The binder covers a target surface with three parts: a largely hydrophobic patch of helices, the edge of a strand, and a more polar loop near the C-terminus. The target is an extradiol ring-cleavage dioxygenase LigAB LigA subunit domain-containing protein from Alphaproteobacteria, possibly a single domain of it, and the binder is a 122-residue nanobody. Every structure and outcome here is computed, and none is measured.

Target sequence: MSKLLEFMTKLGEDSAFRDSYVADPDGVMKNFGLTDAECKMIRTADVEGIKKTLGVEHVYLNVHVPPHGNDEIK

Starting nanobody: QVQLQESGGGLVQAGGSLRLSCAKSGRVLRYFDMGWFRQAPGKEREFVAAISWSGGSTNYADSVKGRFTILRDKGMNTAYLQMNSLEPEDTAVYYCAAIKIVDVLGIELVFWGQGTQVTVSS

Folding the sequences together gives this model.
């Protein structure tokens, strides 16, 4: 399982982790174990680099999905 | 190992019904929402329906409201699309989706299934 996918997934579902990231993005990324390349992709919003790292056959980014709820793991 | 597997497509007469199923697997997808999109020949893939992972919230494209129902099982891994009062215009390849919204990055992650064909004859 990609560390980048795990990181992005946790940001999307864990509010405490998200708050930590907002306070110290570089520190949280490094502590999570992202590579320098992965950190750069996040910092520069490199959508194509992220997509390539995650695997392009089944993963898409920024497909607008109409609102359908917002469940979080507390 | 991330996988989505659709089933339940086929040929049906107008006015008929079908139920599509989608099972997702892989720990990273456990808390992903689930949805359905469709793509008719020569058209863009369009949203059909989505349901939150807990099952508390749904949304539907206007073109299917009142006719289609998205459902999920209690185990969070399977979603269904109940399609009633089918019309020829519903003919398309239907794709299951596992969805994670990552607001702080401005990103939506979507995993797609392989698709299942639904054909509605007049």
């Amino acid at each position: 399982m990609s560390k980048l996918l795990e990181f992005m997934t946790k940001l999307g579902e864990d509010s405490a982790f998200r708050d930590s990231y907002v306070a110290d993005p570089d520190g949280v990324m490094k502590n999570f174990g992202l590579t320098d390349a992965e950190c750069k992709m996040i910092r520069t919003a490199d959508v194509e680099g992220i997509k390539k790292t995650l695997g392009v056959e089944h993963v898409y980014l920024n497909v607008h999905v109409p609102p359908h709820g917002n469940d979080e793991i507390k | 190992q991330v996988q989505l597997q659709e089933s339940g497509g086929g040929l049906v007469q107008a006015g008929g019904s079908l139920r599509l199923s989608c099972a997702k697997s892989g720990r990273v997808l456990r808390y992903f929402d689930m949805g359905w999109f469709r793509q008719a020949p020569g058209k863009e893939r369009e949203f059909v329906a989505a349901i939150s992972w807990s099952g508390g919230s749904t949304n539907y494209a206007d073109s299917v409201k009142g006719r289609f129902t998205i459902l999920r099982d209690k185990g969070m891994n399977t979603a269904y699309l109940q399609m009633n009062s089918l019309e020829p215009e519903d003919t398309a390849v239907y794709y299951c989706a596992a969805i994670k919204i990552v607001d702080v990055l401005g990103i939506e992650l979507v995993f797609w299934g392989q698709g299942t064909q639904v054909t509605v004859s007049s």

Numbering runs sequentially along each chain and follows no antibody scheme. The binder's CDR3 lies across the helices and pairs with the strand, CDR2 holds the loop around target H68 and D71, and CDR1 reaches both helices and loop. Each variant adds mutations to the working design, the best binder so far, which at first is the starting nanobody.

## Variant 1

Does W53A+N59L make the binder less effective at binding the target?

Prediction: Yes, far less effective. In the working design, W53 rests against target D71 and hydrogen-bonds to its backbone, while binder N59 bonds to the backbone of target P67. Alanine removes the large ring, and leucine's side chain cannot hydrogen-bond. Either loss could matter, but the variant has no reliable modelled position, so its contacts are unknown.

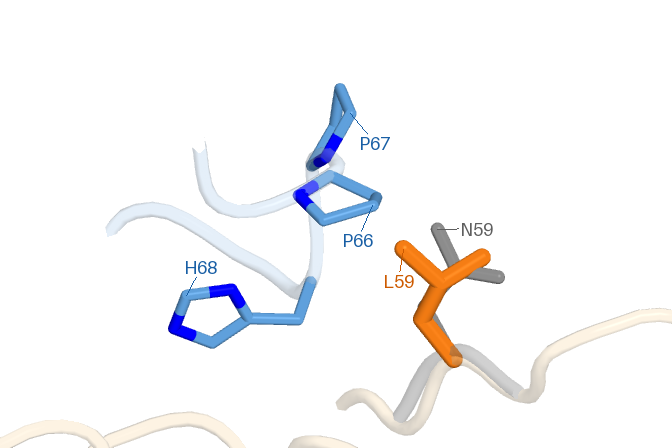
N59L overlaid on the working design's pose near target P66, P67 and H68, with the old side chain gray, the new one orange and target residues blue. Here and below, any dashes link polar atoms that lie close in one sampled model; some don't hold up in repeat predictions, and the text doesn't count them.

## Variant 2

Assume S52Q+S54K+G55K is introduced. Is binding expected to drop?

Prediction: Yes, it drops. Binder S52 and S54 both hydrogen-bond to target D71, which binder G55 only grazes. Afterwards, binder Q52 lies against target H68 and G69, and neither lysine finds a lasting partner. Nearby positive charge seems a poor substitute for short, well-placed hydrogen bonds to the aspartate.

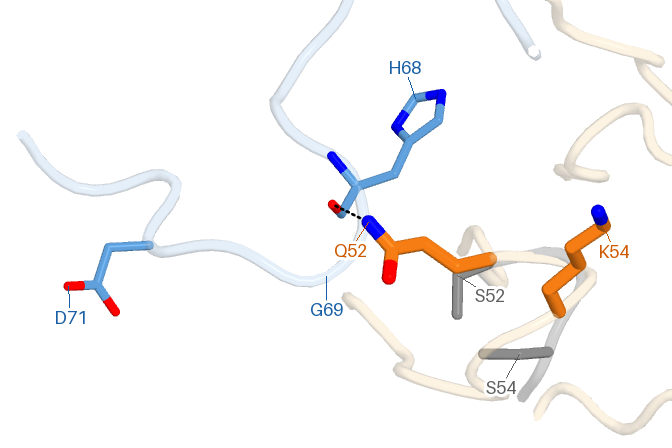
S52Q and S54K beside target H68, G69 and D71.

## Variant 3

Does S54I+F111L make the binder bind better?

Prediction: No, it binds far worse. Isoleucine replaces the hydroxyl facing target D71 with hydrophobic bulk, and leucine offers less surface than the phenyl ring lying on target L5 and V59. The new complex is too uncertain to show which change costs more.

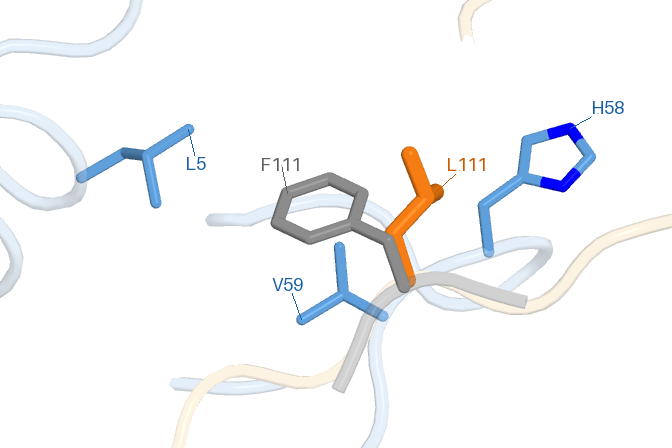
F111L overlaid on the working design's pose near target L5, H58 and V59.

## Variant 4

Does S57G+E108G render the binder less effective?

Prediction: Yes, much less effective. Binder S57 touches target H68, and binder E108 bonds to target N62 through its backbone. Glycine can still make backbone bonds, so added loop flexibility is one possible cause, though no dependable arrangement emerges to check this.

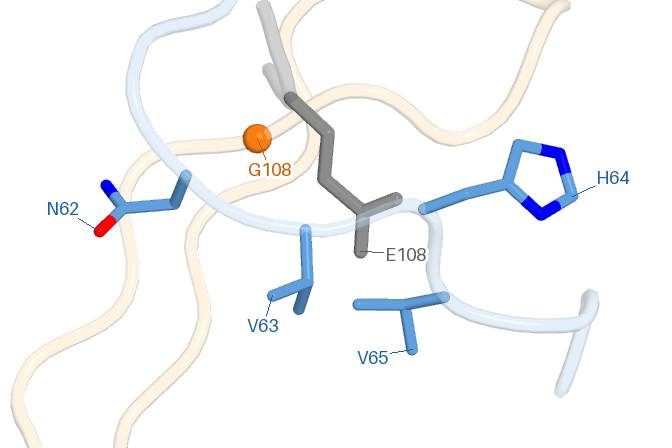
E108G with target N62, V63, H64 and V65.

## Variant 5

Suppose the binder carries Y31M+N59F. Is binding predicted to fall?

Prediction: Yes, it falls steeply. Binder Y31 lays its ring against target E13 and I73, a fit that flexible methionine may not reproduce. Phenylalanine at binder position 59 brings bulk and no side-chain hydrogen bond for target P67. The variant cannot be placed reliably, leaving both explanations open.

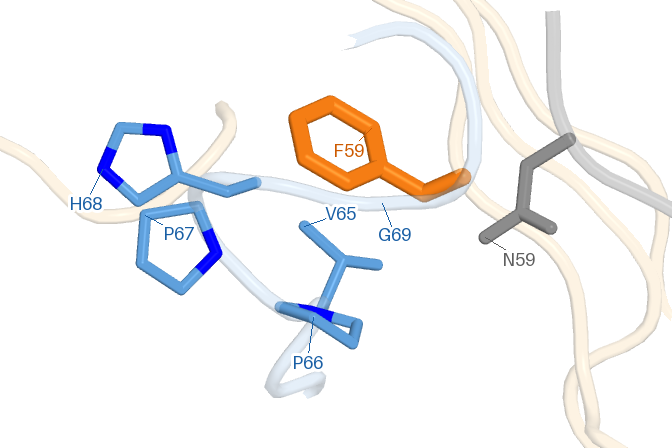
N59F beside the target loop from V65 to G69.

## Variant 6

Does F32L+S54G+L109V improve binding?

Prediction: No, binding is far worse. All three side chains shrink: binder F32 on target T9, binder S54 at target D71, and binder L109 against target M8 and L61. Lost hydrophobic packing is plausible, but without a trustworthy complex no single mutation can be blamed.

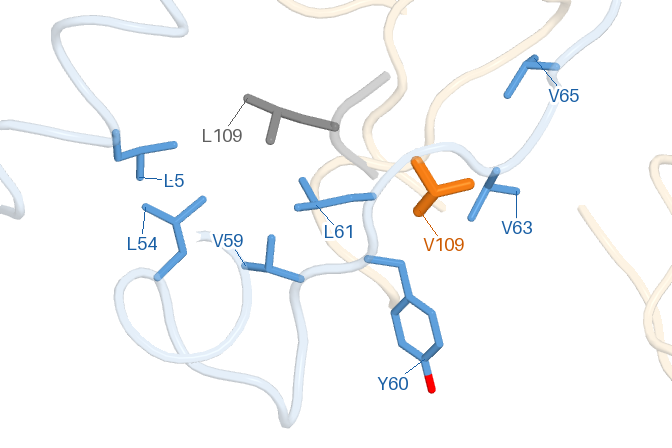
L109V overlaid on the working design's pose, with target residues including L5, L54, V59 and L61.

## Variant 7

Does S54N+V102L+F111N leave the binder less effective?

Prediction: Yes, by a wide margin. Binder F111 covers the hydrophobic target residues L5 and V59, which a polar amide probably suits poorly. The other mutations enlarge binder S54 at target D71 and binder V102 on target L11. Where the new side chains settle is unresolved.

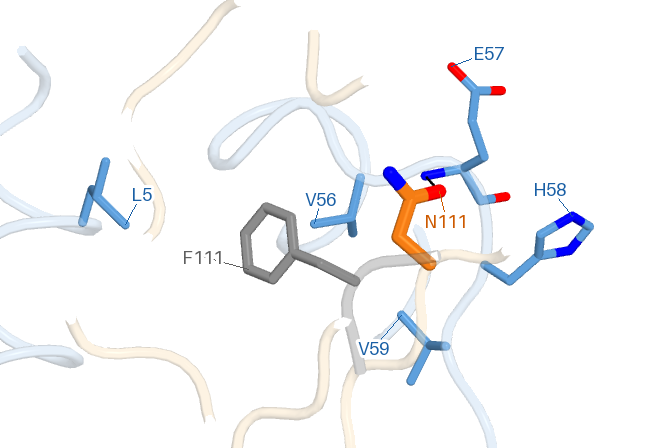
F111N near target L5 and V56 through V59.

## Variant 8

Assume V102L+E108N is made. Is binding expected to weaken?

Prediction: Yes, it weakens greatly. Leucine may crowd the spot where binder V102 meets target L11. Binder E108 holds target N62 through its backbone, which asparagine could also do, so that contact offers no clear explanation. No convincing bound position is found.

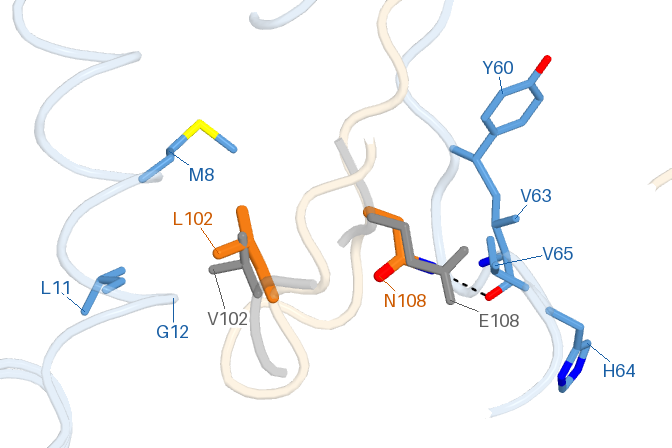
E108N and V102L with target residues including L11, G12, Y60 and V63.

## Variant 9

Does the binder do better with Y31L+N59I+I107F?

Prediction: No, it binds much worse. The variant gives up the ring against target E13 and I73 and the amide beside target P67, and puts a rigid ring where binder I107 meets target M8. Its placement is uncertain. Hydrophobic replacements for binder N59 keep faring badly, though always alongside other mutations.

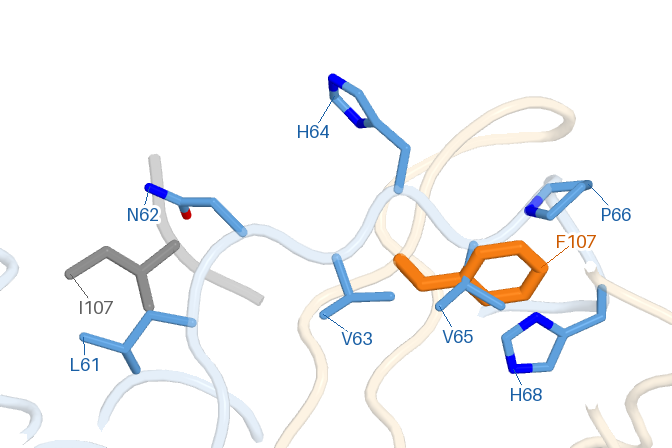
I107F overlaid on the working design's pose near target L61 through P66 and H68.

## Variant 10

Does A50Q+S57H+L105F make the binder less effective?

Prediction: Yes, far less effective. The small binder residues A50 and S57 sit against target H68, while binder L105 nestles among target M8, L11, Y21 and I42. Every replacement is larger, which suggests crowding, although the modelled complex is too doubtful to locate a clash.

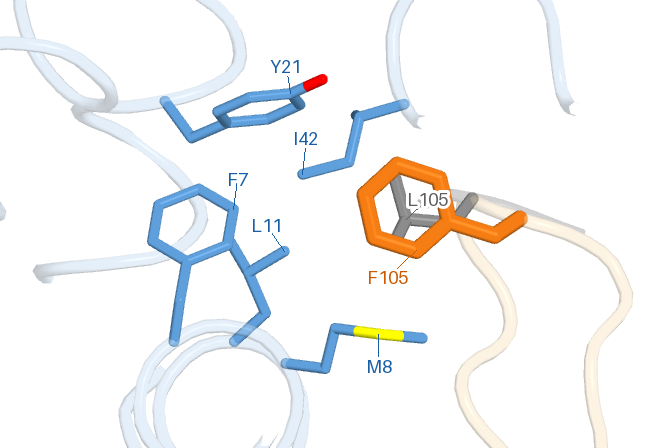
L105F among target F7, M8, L11, Y21 and I42.

## Variant 11

If S57H+V102L is introduced, is binding predicted to drop?

Prediction: Yes, sharply. Histidine adds a ring next to target H68, and leucine lengthens the side chain on target L11. Both sites may prefer compact residues, but the variant finds no reliable position and neither mutation is tested alone.

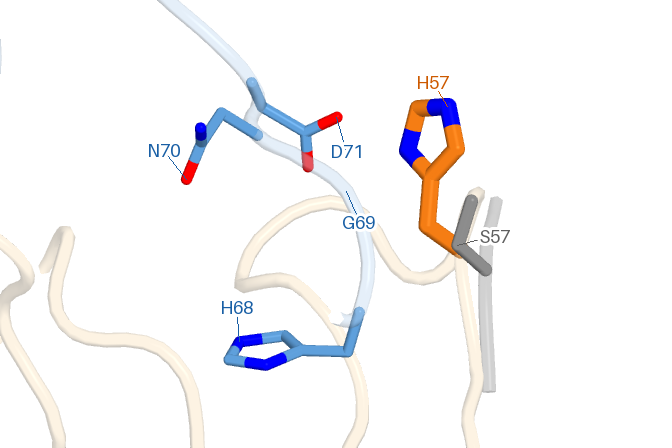
S57H beside target H68, G69, N70 and D71.

## Variant 12

Does D33F+V104M+F111L strengthen binding?

Prediction: No, binding is far weaker. Replacing binder D33 removes a negative charge near target D71, but also a hydrogen bond to target H68. The other mutations reshape binder V104, set against target L11, R18 and Y21, and binder F111, on target L5 and V59. Any relief of repulsion is apparently outweighed, though the new contacts cannot be determined.

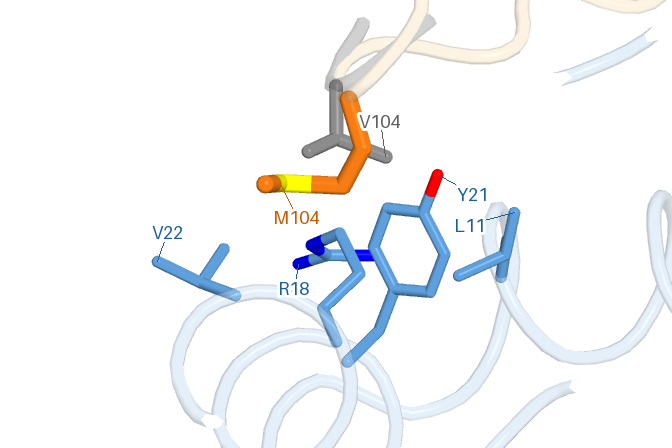
V104M among target L11, R18, Y21 and V22.

## Variant 13

Does V28I+I107M+E108Q render the binder less effective?

Prediction: No, more effective, and this becomes the working design. In CDR1, I28 keeps valine's contacts with target M1, L5 and T9 and adds target E6. In CDR3, M107 trades target M8 for A45 and I50, plausibly because its unbranched chain reaches farther across the hydrophobic patch. Binder Q108 sheds a negative charge and keeps the backbone pairing with target N62, though the other hydrogen bond there disappears. Better packing may explain the gain, but the credit belongs to the three mutations together.

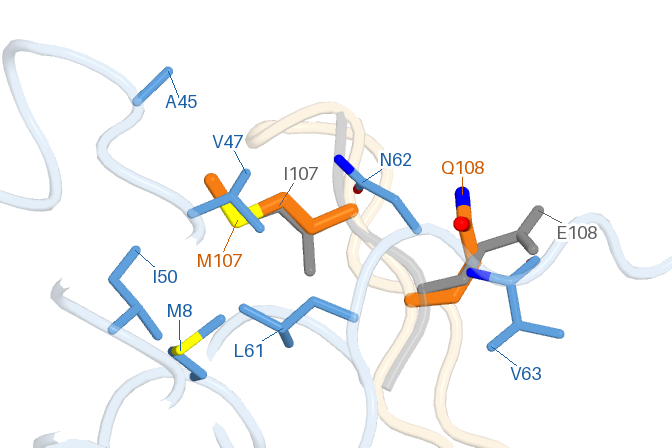
E108Q and I107M with target residues including M8, A45, I50 and N62.

## Variant 14

Assume A50K+S52D is added to the new working design. Is binding expected to drop?

Prediction: Yes, it drops a long way. Binder A50 touches target H68 and binder S52 bonds to target D71, whereas neither replacement holds a stable contact. Lysine is probably too long, and aspartate may repel target D71. The whole binder shifts, gaining a contact with target L54 while binder Y31, F32 and F37 lose target I73, T9 and V63, respectively.

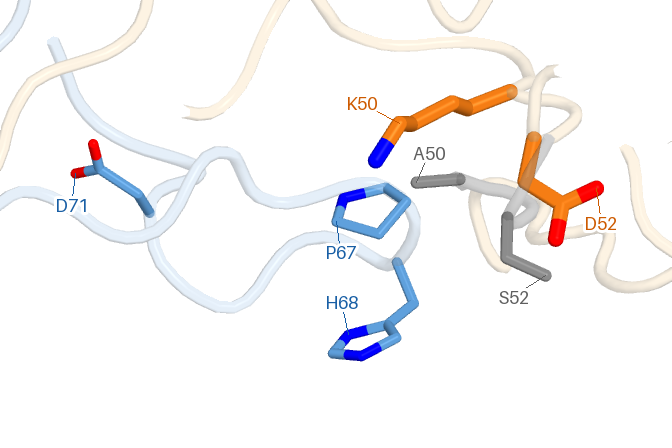
A50K and S52D near target P67, H68 and D71.

## Variant 15

Does W53R+N59I make the binder bind better?

Prediction: No, it binds far worse. Binder R53 touches target N70 and I73, and binder I59 touches target P66, but the hydrogen bonds to the target backbone at D71 and P67 are gone. Binder S52 also loses its bond to target D71, and binder V104 leaves target R18. CDR3 gains packing around the target strand, apparently too little to offset the looser hold on the loop.

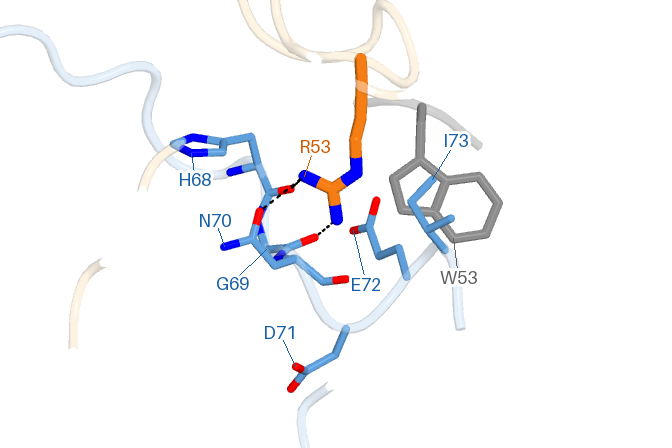
W53R beside the target loop from H68 to I73.

## Variant 16

Does S52G+L109F+V110I leave the binder less effective?

Prediction: Yes, much less effective. Glycine removes the hydroxyl bonded to target D71. Binder position 109 moves from target L5 and M8 to M8 and I50, and binder I110 touches target V59 in place of valine's backbone pairing with target Y60. Binder W53 loses its hydrogen bond too, and binder Y31 and I99 lose packing, suggesting a disturbance across both strand and loop.

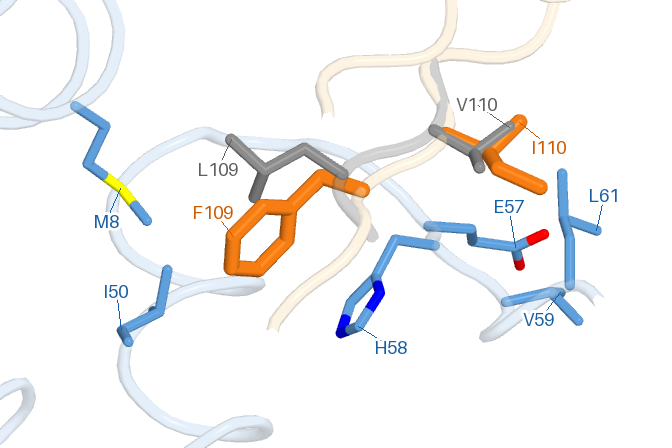
L109F and V110I near target M8, I50, V59 and L61, with the working design overlaid on the variant's pose.

## Variant 17

Suppose F32Y+S54G is introduced. Is binding predicted to fall?

Prediction: No, it rises, and both mutations join the working design. Binder Y32 keeps the ring against target T9 and adds a hydrogen bond to it, a good match for threonine's mixed polar and nonpolar character. Binder G54 loses serine's side-chain bond to target D71 but keeps the backbone one, and its neighbor W53 gains contact with target E72. Since S54G also appears in variant 6, that loss probably depends on its companion mutations. Neither variant shows whether glycine helps by itself.

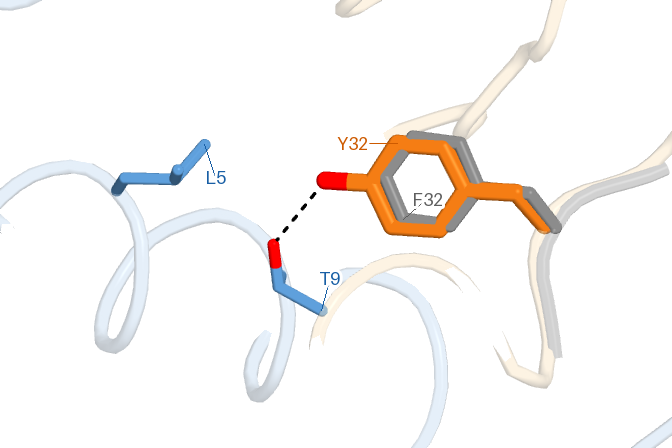
F32Y beside target L5 and T9.

## Variant 18

Does S57N+L109V improve binding?

Prediction: No, binding is far worse. Binder S57 only brushes target H68 and G69, and asparagine needs more room. Valine may be too short to reach target M8 as binder L109 does, which would also fit variant 6. With no dependable complex, the cause stays unsettled.

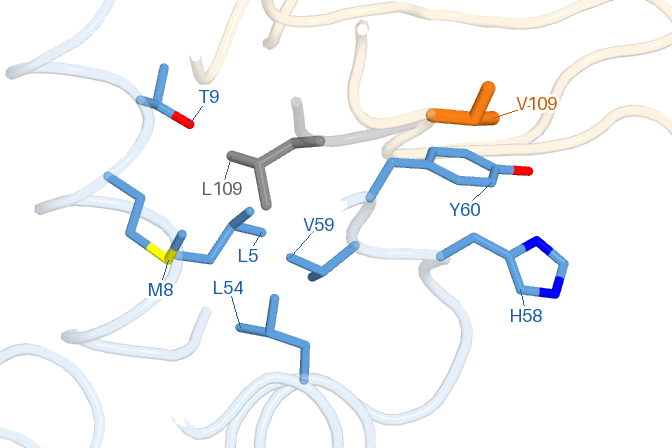
L109V overlaid on the working design's pose, with target residues including L5, M8, L54 and V59.

## What the target asks of a binder

The best design overall is variant 17, carrying V28I+F32Y+S54G+I107M+E108Q. It is predicted to bind far better than the starting nanobody, and its interface is modelled with confidence.

Final sequence: QVQLQESGGGLVQAGGSLRLSCAKSGRILRYYDMGWFRQAPGKEREFVAAISWGGGSTNYADSVKGRFTILRDKGMNTAYLQMNSLEPEDTAVYYCAAIKIVDVLGMQLVFWGQGTQVTVSS

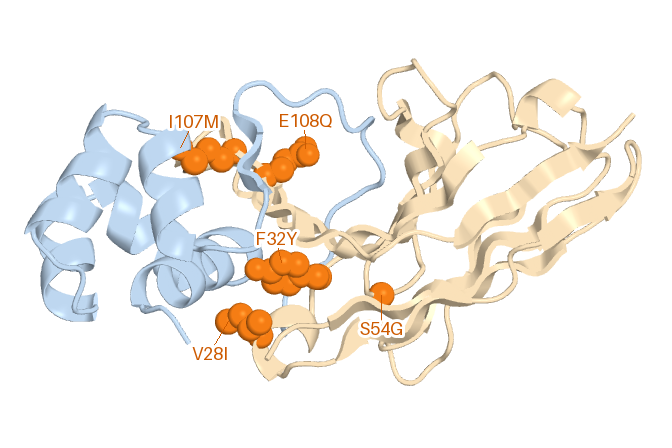
The final complex, with the target pale blue, the binder pale orange and side chains that differ from the start as orange spheres.

On the target's helices, the predictions favor aliphatic side chains of fitting length, namely binder I28, V102, V104, L105, M107 and L109, together with the ring of F111. Binder Y32 adds both packing and a hydrogen bond at target T9, and binder K100, never varied, forms a salt bridge with target E13.

On the target's loop, they favor precise hydrogen bonds: binder D33 to target H68, binder S52 and the G54 backbone to target D71, and binder W53 and N59 to the target backbone. Small residues appear to suit binder positions 50 and 57.

Because the mutations always come in groups, each preference is an inference. With that limit, the predictions favor avoiding added bulk or charge at the small CDR2 positions, hydrophobic replacements for binder N59, smaller side chains at binder positions 109 and 111, and trading the loop's hydrogen bonds for packing alone.